# Side-chain changes in a minibinder against a DUF1036 protein

The target was a DUF1036 domain-containing protein from *Mesorhizobium*.

Target sequence: MLSISSIFSPGVSARAGDFERFDIPPDPNGAIEFHTPSDKIACGYAEKDTDSGLPEISCDRLAPVYLRFTLSAKGRATILRDVGDQWCCGGYNELPYGREWRSGPFTCDSTASGLTCESKEGHGFFISKAKVSAY

Starting minibinder sequence: VNLSRYRFPSTPPSKIPGLSEEDKAQLNEYMRLFVEYFQEGDEEKVDEYYNLYRTLYYEALERIGASA

Co-folded model of the target and the binder:
């Protein structure tokens, strides 16, 4: 029996973003690649981005319109349209729905409703078929 | 279309030392078409551009290596 006045009663607890960890091994260069189960989102993680020197996660949404989302360890995420150097397909590793990938300053939560990646600073992006945001 | 069937080389054309601008442009165009046909659900064309991309990619690497 759940009481509305005690929405988070003992014994019934559901927190947004409380996903089981899912580890993905890096390649010999320390890079990590993965894709979502729909195959529409492919991500790459670099420990040290060649331009900034900071950790970076970048995810491409392949459909319905190609977009690139980039999040550095510091600062807001960005969205790029009209990507000229498109990329596929996130390698061999799949981040299953209901699981959370974590490496360096980043977490990515995979759901059937979309992929959310955030930095320790609280910046991030959300990717789904219908809705996207960067913050 | 199930993209787990496709294994693209991990080094992008922009990062291949010695790759001609013509080969870069062609590889980028094959990838764009691959993605476009994936969006349309045209598995036959997806396969076609996957194979074209890989064929050109490795032929270009061989040309670069042969000229070293």
């Amino acid at each position: 029996m759940l009481s509305i006045s005690s929405i988070f009663s003992p014994g019934v607890s559901a927190r947004a973003g409380d996903f089981e960890r899912f580890d993905i091994p890096p390649d010999p260069n320390g890079a990590i690649e993965f894709h979502t189960p729909s195959d529409k989102i492919a991500c790459g993680y670099a420990e040290k981005d060649t331009d900034s020197g900071l950790p970076e996660i970048s995810c491409d949404r392949l459909a319905p319109v190609y977009l690139r989302f980039t999040l550095s360890a510091k600062g807001r995420a960005t969205i790029l349209r009209d990507v000229g150097d498109q990329w596929c397909c996130g390698g061999y590793n799949e981040l299953p729905y209901g699981r959370e990938w974590r490496s360096g300053p980043f977490t990515c939560d995979s759901t059937a409703s979309g992929l959310t990646c955030e930095s320790k600073e609280g910046h991030g992006f959300f990717i789904s078929k219908a809705k996207v945001s960067a913050y | 279309v199930n993209l787990s069937r496709y294994r693209f080389p991990s080094t992008p054309p922009s990062k291949i030392p010695g790759l001609s601008e013509e080969d870069k442009a062609q590889l980028n165009e094959y990838m764009r078409l691959f993605v476009e046909y994936f969006q349309e659900g045209d598995e036959e064309k997806v396969d076609e551009y996957y194979n074209l991309y890989r064929t050109l990619y490795y032929e270009a690497l061989e040309r670069i290596g042969a000229s070293a």

All structures and binding outcomes described here were predicted computationally, and none came from an assay.

## The binder's first helix and N-terminal loop

In round 1, changing methionine 31 to phenylalanine reduced predicted binding relative to the reference, meaning the best design so far, here the starting one. This helix position kept its contacts with target Gln86 and Cys88 and added Tyr66. Binder Lys15 gained a salt bridge to target Asp51, but binder Phe34 lost target Cys88, suggesting that the rigid ring disturbed neighbouring packing.

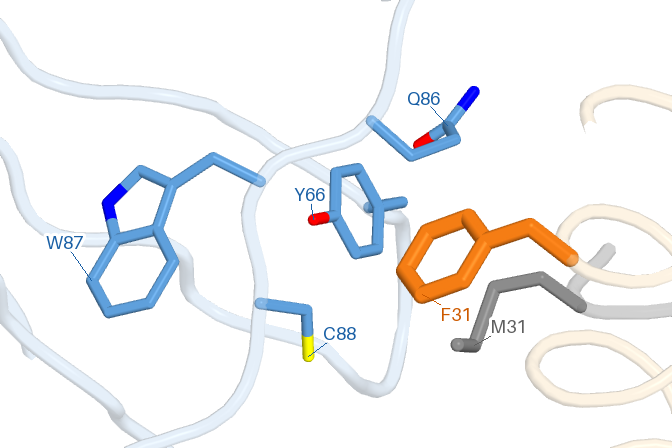
Methionine 31 to phenylalanine near target Tyr66, Gln86 and Cys88, with the old side chain gray, the new one orange and target residues blue. Each close-up shows one of several predicted models, with close polar atoms joined by dashes; the text goes by what most predictions agree on, which may be fewer bonds.

The round 2 variant, leucine 3 to glutamate with phenylalanine 34 to methionine, was modelled as a severely compromised binder. Leu3 had rested against target Asp39 and Cys89, and Phe34 against target Cys88, but the variant could not be placed reliably. Repulsion between glutamate and target Asp39 was a plausible cause, although neither change was isolated.

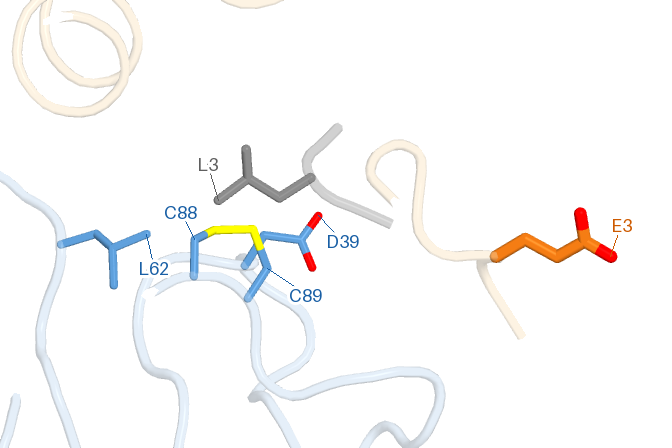
Leucine 3 to glutamate, overlaid on the earlier pose near target Asp39 and Cys89.

Round 3 assessed leucine 3 to methionine with phenylalanine 8 to isoleucine; the binder was predicted to outperform the reference, and replaced it. Met3 kept leucine's contacts, added target His35, Lys40, Ile41, Ala42, Leu62 and Cys88, and made a backbone hydrogen bond to target Asp39. Its long, flexible side chain appeared to suit this pocket. Ile8 retained target Cys88 but not Cys89, while binder Ser4 and Ser10 gained hydrogen bonds to target His35 and Glu33, respectively.

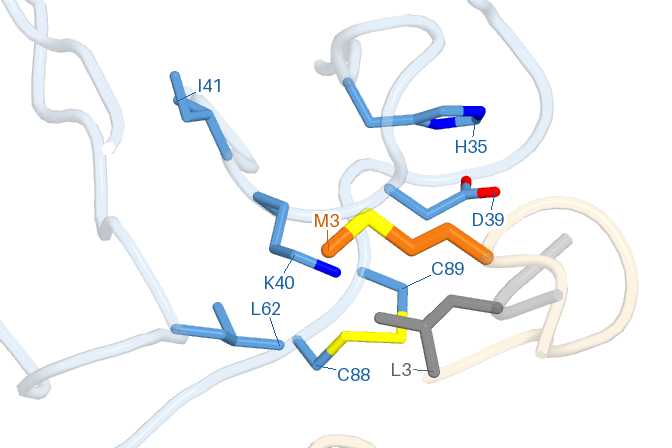
Leucine 3 to methionine among target His35, Asp39, Leu62 and Cys89.

In round 4, the binder bearing valine 35 to tyrosine and phenylalanine 38 to leucine was expected to bind far worse than the reference. Val35 had met target Tyr66, and Phe38 target Asp39 and Leu62. No dependable arrangement emerged, perhaps because enlarging one side chain and shrinking another spoiled the helix's fit.

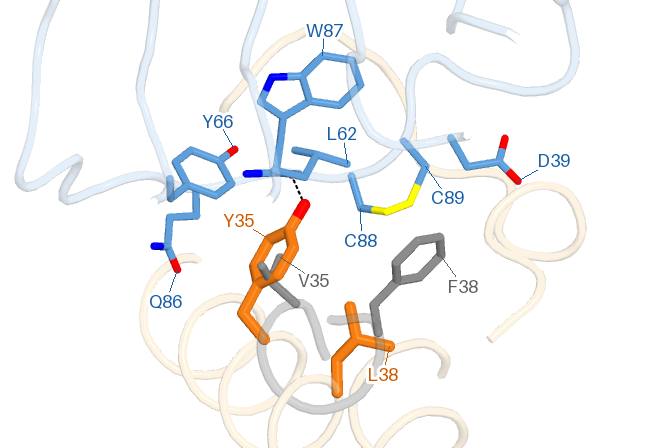
Valine 35 to tyrosine and phenylalanine 38 to leucine near target Asp39, Leu62 and Tyr66.

Round 5 combined proline 9 to alanine, arginine 32 to lysine and valine 35 to isoleucine, which sharply reduced predicted binding. Ala9 lost proline's faint contact with target Trp87, and position 32 still only grazed target Gln86. Ile35 reached beyond target Tyr66 to Gln86 and Cys88, yet binder Met3 lost target His35, Lys40 and Ile41. A looser loop or bulkier helix face may have unseated the methionine.

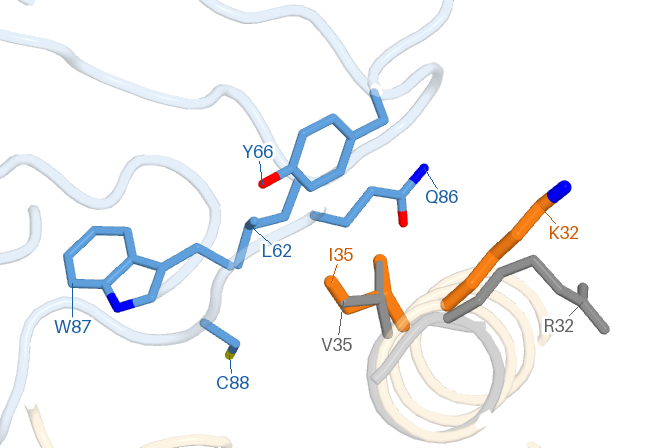
Valine 35 to isoleucine and arginine 32 to lysine near target Tyr66, Gln86 and Cys88.

The round 6 variant, serine 4 to methionine, asparagine 28 to methionine and arginine 32 to isoleucine, behaved as a much poorer binder in the predictions. Ser4 had hydrogen-bonded to target His35, whereas Asn28 and Arg32 only skirted the target's Gly84 to Gln86 stretch. Replacing serine's hydroxyl may have mattered, but the variant's placement was too uncertain to tell.

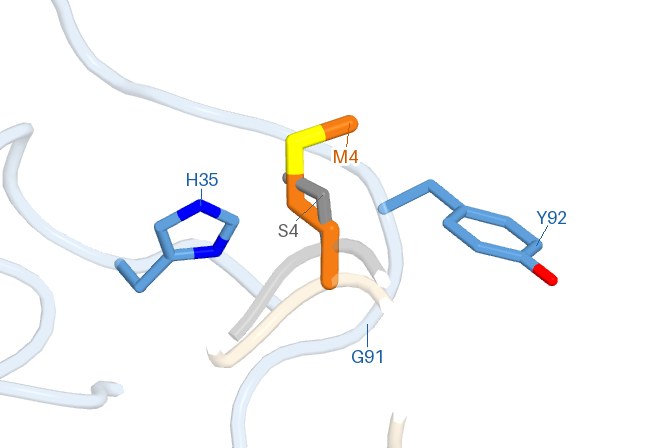
Serine 4 to methionine near target His35, Gly91 and Tyr92.

## The binder loop along target Trp87 to Tyr92

Round 7 assessed isoleucine 8 to phenylalanine; the binder was predicted to underperform the reference. The restored ring touched target Cys89 as well as Cys88, but binder Ser10 lost its hydrogen bond to target Glu33, Lys15 its salt bridge to target Asp49, and Gln39 its packing against target Leu62. In this background, the larger residue apparently cost contacts elsewhere.

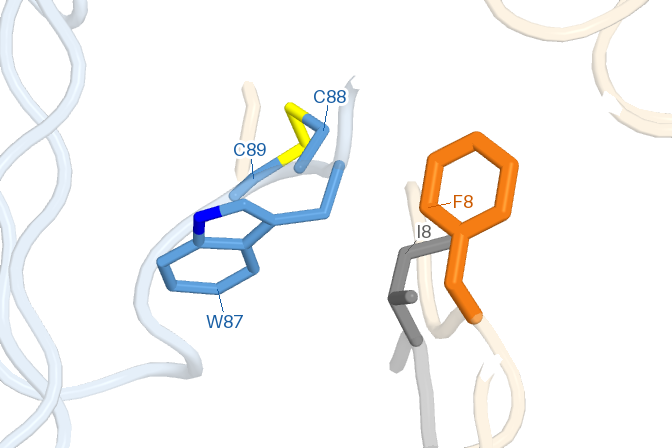
Isoleucine 8 to phenylalanine beside target Trp87, Cys88 and Cys89.

In round 8, the binder bearing arginine 7 to tyrosine was computed to hold the target better than the reference, and was carried forward. Arginine had contacted and hydrogen-bonded to target Tyr92; tyrosine gave up that bond but lay against both Gly91 and Tyr92. A flat ring probably covered the surface exposed at the glycine more effectively.

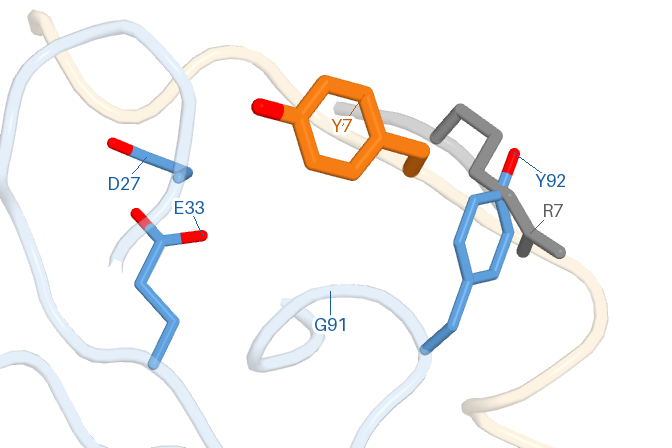
Arginine 7 to tyrosine beside target Gly91 and Tyr92.

In round 9, serine 10 to arginine boosted predicted binding and was kept. Serine had by then made only glancing contacts, whereas arginine lay against target Glu33, Gly44 and Trp87. Binder Ile8 gained a backbone hydrogen bond to target Trp87, and Pro12 met target Asp85. Length seemed the likely advantage, possibly helped by positive charge near Glu33, although no salt bridge appeared.

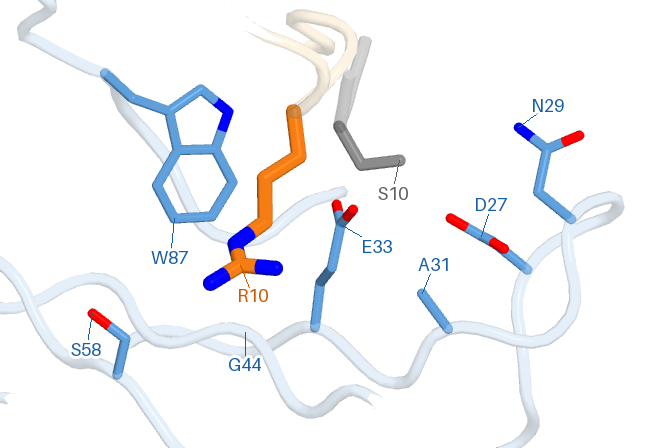
Serine 10 to arginine near target Glu33, Gly44 and Trp87.

The round 10 variant, isoleucine 8 to valine with asparagine 28 to aspartate, was modelled as a weaker binder. Both positions kept their contacts, although binder Pro12 lost target Asp85. Valine offered less nonpolar surface, and aspartate brought like charge near Asp85; either could have contributed.

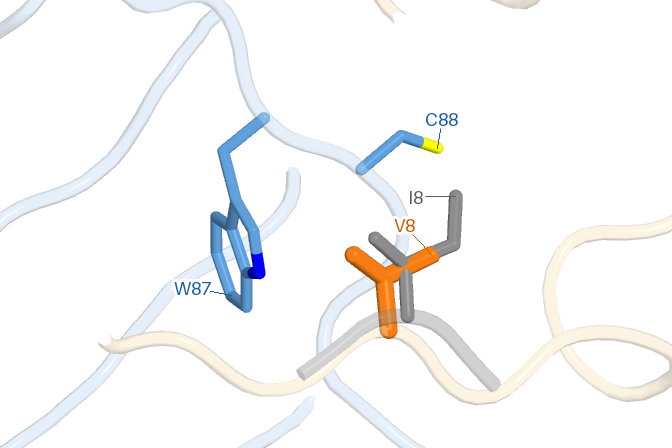
Isoleucine 8 to valine beside target Trp87 and Cys88.

## The surfaces around target Asp39, Leu62 and Cys89

Round 11 assessed valine 1 to arginine, methionine 3 to histidine and glutamine 39 to valine; the binder fell below the reference in predicted binding. Arg1 formed a salt bridge with target Asp39, and His3 hydrogen-bonded to that residue and the target Cys89 backbone. However, histidine lacked methionine's contacts with target Lys40, Ile41, Ala42, Leu62 and Cys88. Binder Val39 touched target Leu62 without glutamine's hydrogen bond, and Ser4 lost its bond to target His35. The new polar interactions apparently did not compensate.

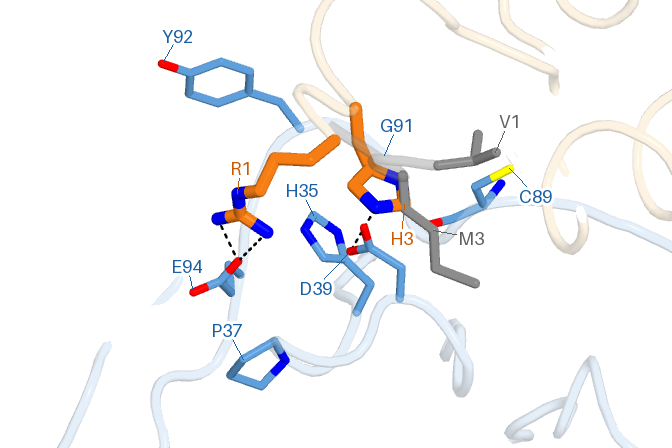
Methionine 3 to histidine and valine 1 to arginine near target His35, Asp39 and Cys89.

In round 12, the binder bearing isoleucine 8 to phenylalanine, proline 12 to leucine and glutamine 39 to asparagine was predicted to bind better than the reference, and succeeded it. Leu12 reached target Trp87 as well as Asp85, while Asn39 kept the hydrogen bond to the target Leu62 backbone and added packing there. Phe8 exchanged target Trp87 for Cys89, binder Pro9 took over the backbone bond to Trp87, and Asn28 settled against target Asp85. Since phenylalanine alone had been unfavourable earlier, its companions or the altered background probably offset its cost.

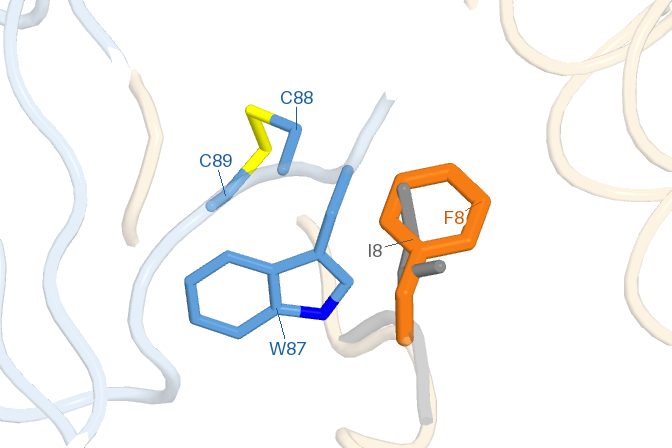
Isoleucine 8 to phenylalanine near target Trp87, Cys88 and Cys89.

In round 13, asparagine 2 to histidine left predicted binding about as it was and was not kept. A marginal contact with target Asp39 became a hydrogen bond, perhaps worth little in competition with water.

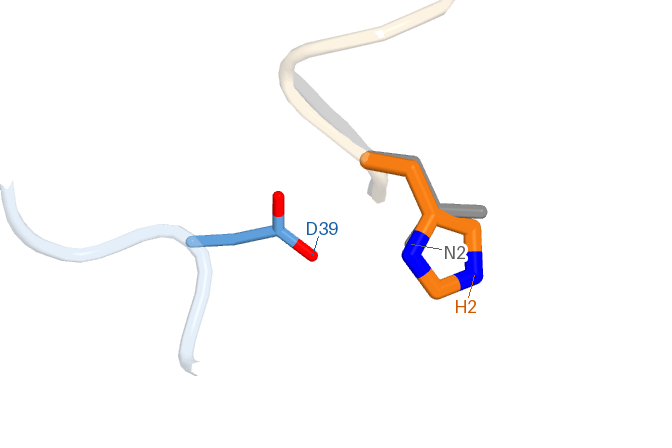
Asparagine 2 to histidine beside target Asp39.

The round 14 variant, tyrosine 6 to phenylalanine, was modelled as roughly equivalent to the reference, which stood. Tyrosine had brushed target Cys89 and Gly91, and phenylalanine sat more firmly on Cys89. The hydroxyl therefore seemed dispensable.

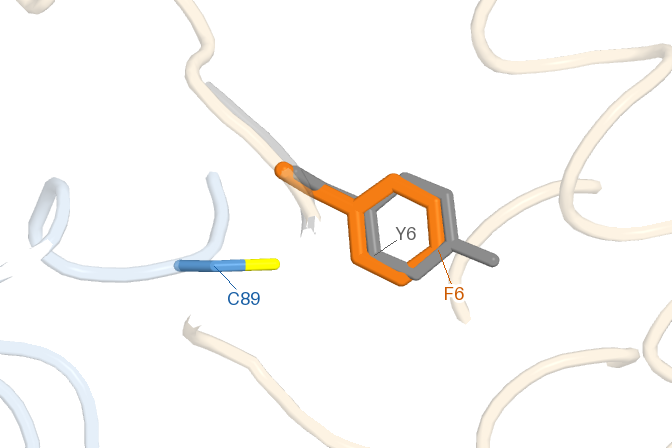
Tyrosine 6 to phenylalanine beside target Cys89.

Round 15 assessed valine 1 to leucine; the binder was predicted to perform like the reference, and valine stayed. Both residues scarcely reached target Asp39, consistent with a terminus at the interface's edge.

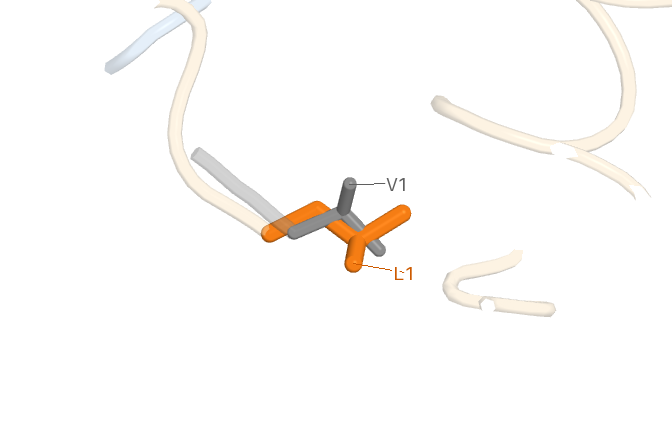
Valine 1 to leucine, with no target residue near enough to draw.

## The helix face and the loop's central residues

In round 16, the binder bearing valine 1 to tyrosine, arginine 10 to histidine and phenylalanine 38 to methionine was expected to bind worse than the reference. Tyr1 remained peripheral. His10 traded target Trp87 for Ala31 and a hydrogen bond to Glu33, while Met38 lost phenylalanine's contacts with target Asp39 and Leu62. Binder Pro9 also lost its backbone bond to target Trp87, so the cost could have arisen in either loop or helix.

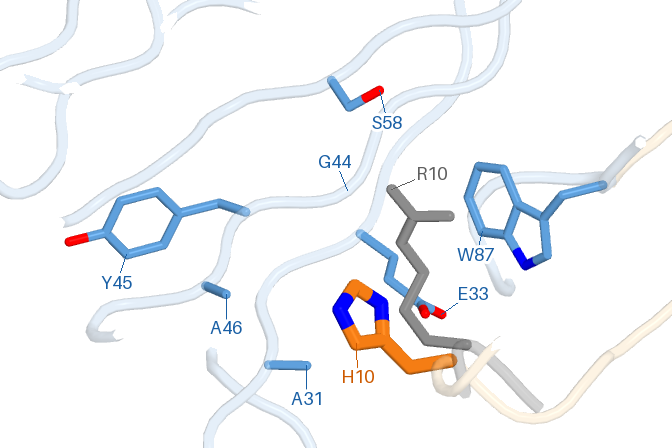
Arginine 10 to histidine near target Ala31, Glu33 and Trp87.

Round 17 combined tyrosine 7 to isoleucine, valine 35 to phenylalanine and asparagine 39 to leucine, which greatly reduced predicted binding. Ile7 retained target Gly91 and Tyr92, and Phe35 spread from target Leu62 and Tyr66 onto Gln86, Trp87 and Cys88. Binder Leu39 shifted to target Lys40 and Ala63, forfeiting the hydrogen bond to Leu62, and Asn28 lost target Asp85. Crowding, the missing bond or removal of the tyrosine ring could each have contributed.

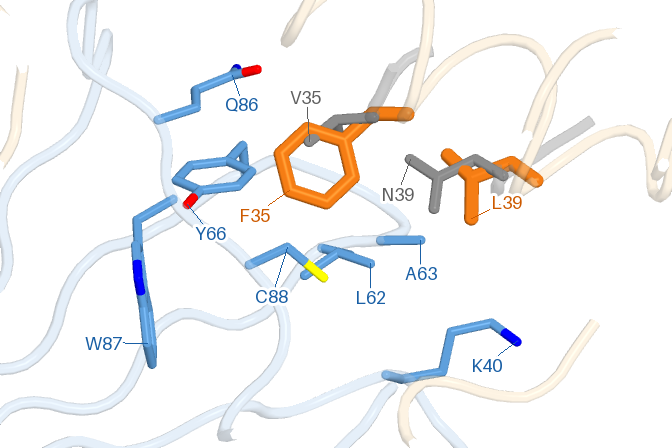
Valine 35 to phenylalanine and asparagine 39 to leucine near target Lys40, Leu62, Tyr66 and Trp87.

## The interface as a whole

The round 12 design was the best overall, with a confidently modelled interface and far better predicted binding than the start. It carried Met3, Tyr7, Arg10, Leu12 and Asn39, with position 8 returned to phenylalanine.

Final sequence: VNMSRYYFPRTLPSKIPGLSEEDKAQLNEYMRLFVEYFNEGDEEKVDEYYNLYRTLYYEALERIGASA

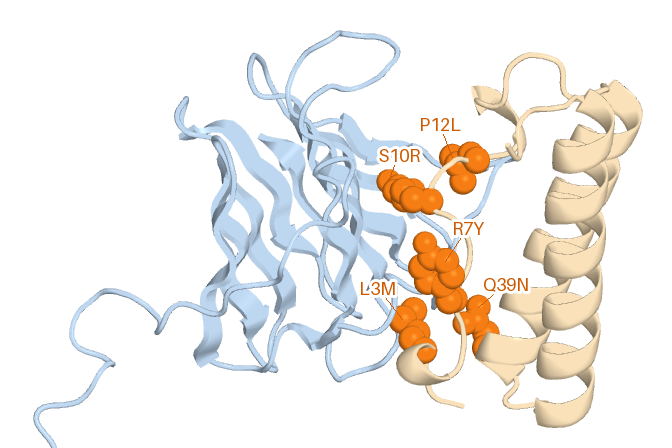
The final complex, with the target pale blue, the binder pale orange and side chains differing from the start as orange spheres.

In the binder's loop, the predictions favoured a flexible nonpolar residue at position 3, in the pocket around target His35, Leu62 and Cys89, with a hydrogen-bonding serine beside it. They preferred an aromatic ring at 7 against target Gly91 and Tyr92, and arginine at 10 reaching target Trp87, both supported by single changes. Leucine at 12 was favoured only in combination, and the choice of isoleucine or phenylalanine at 8 appeared to depend on context.

On the binder's helix, the favoured pattern was methionine at 31, phenylalanines at 34 and 38, a small valine at 35 and an amide at 39 bonding to the target Leu62 backbone. The predictions argued against phenylalanine at 31 and, from combined changes only, against polar residues at 3, larger residues at 35, loss of the ring at 38 and nonpolar residues at 39.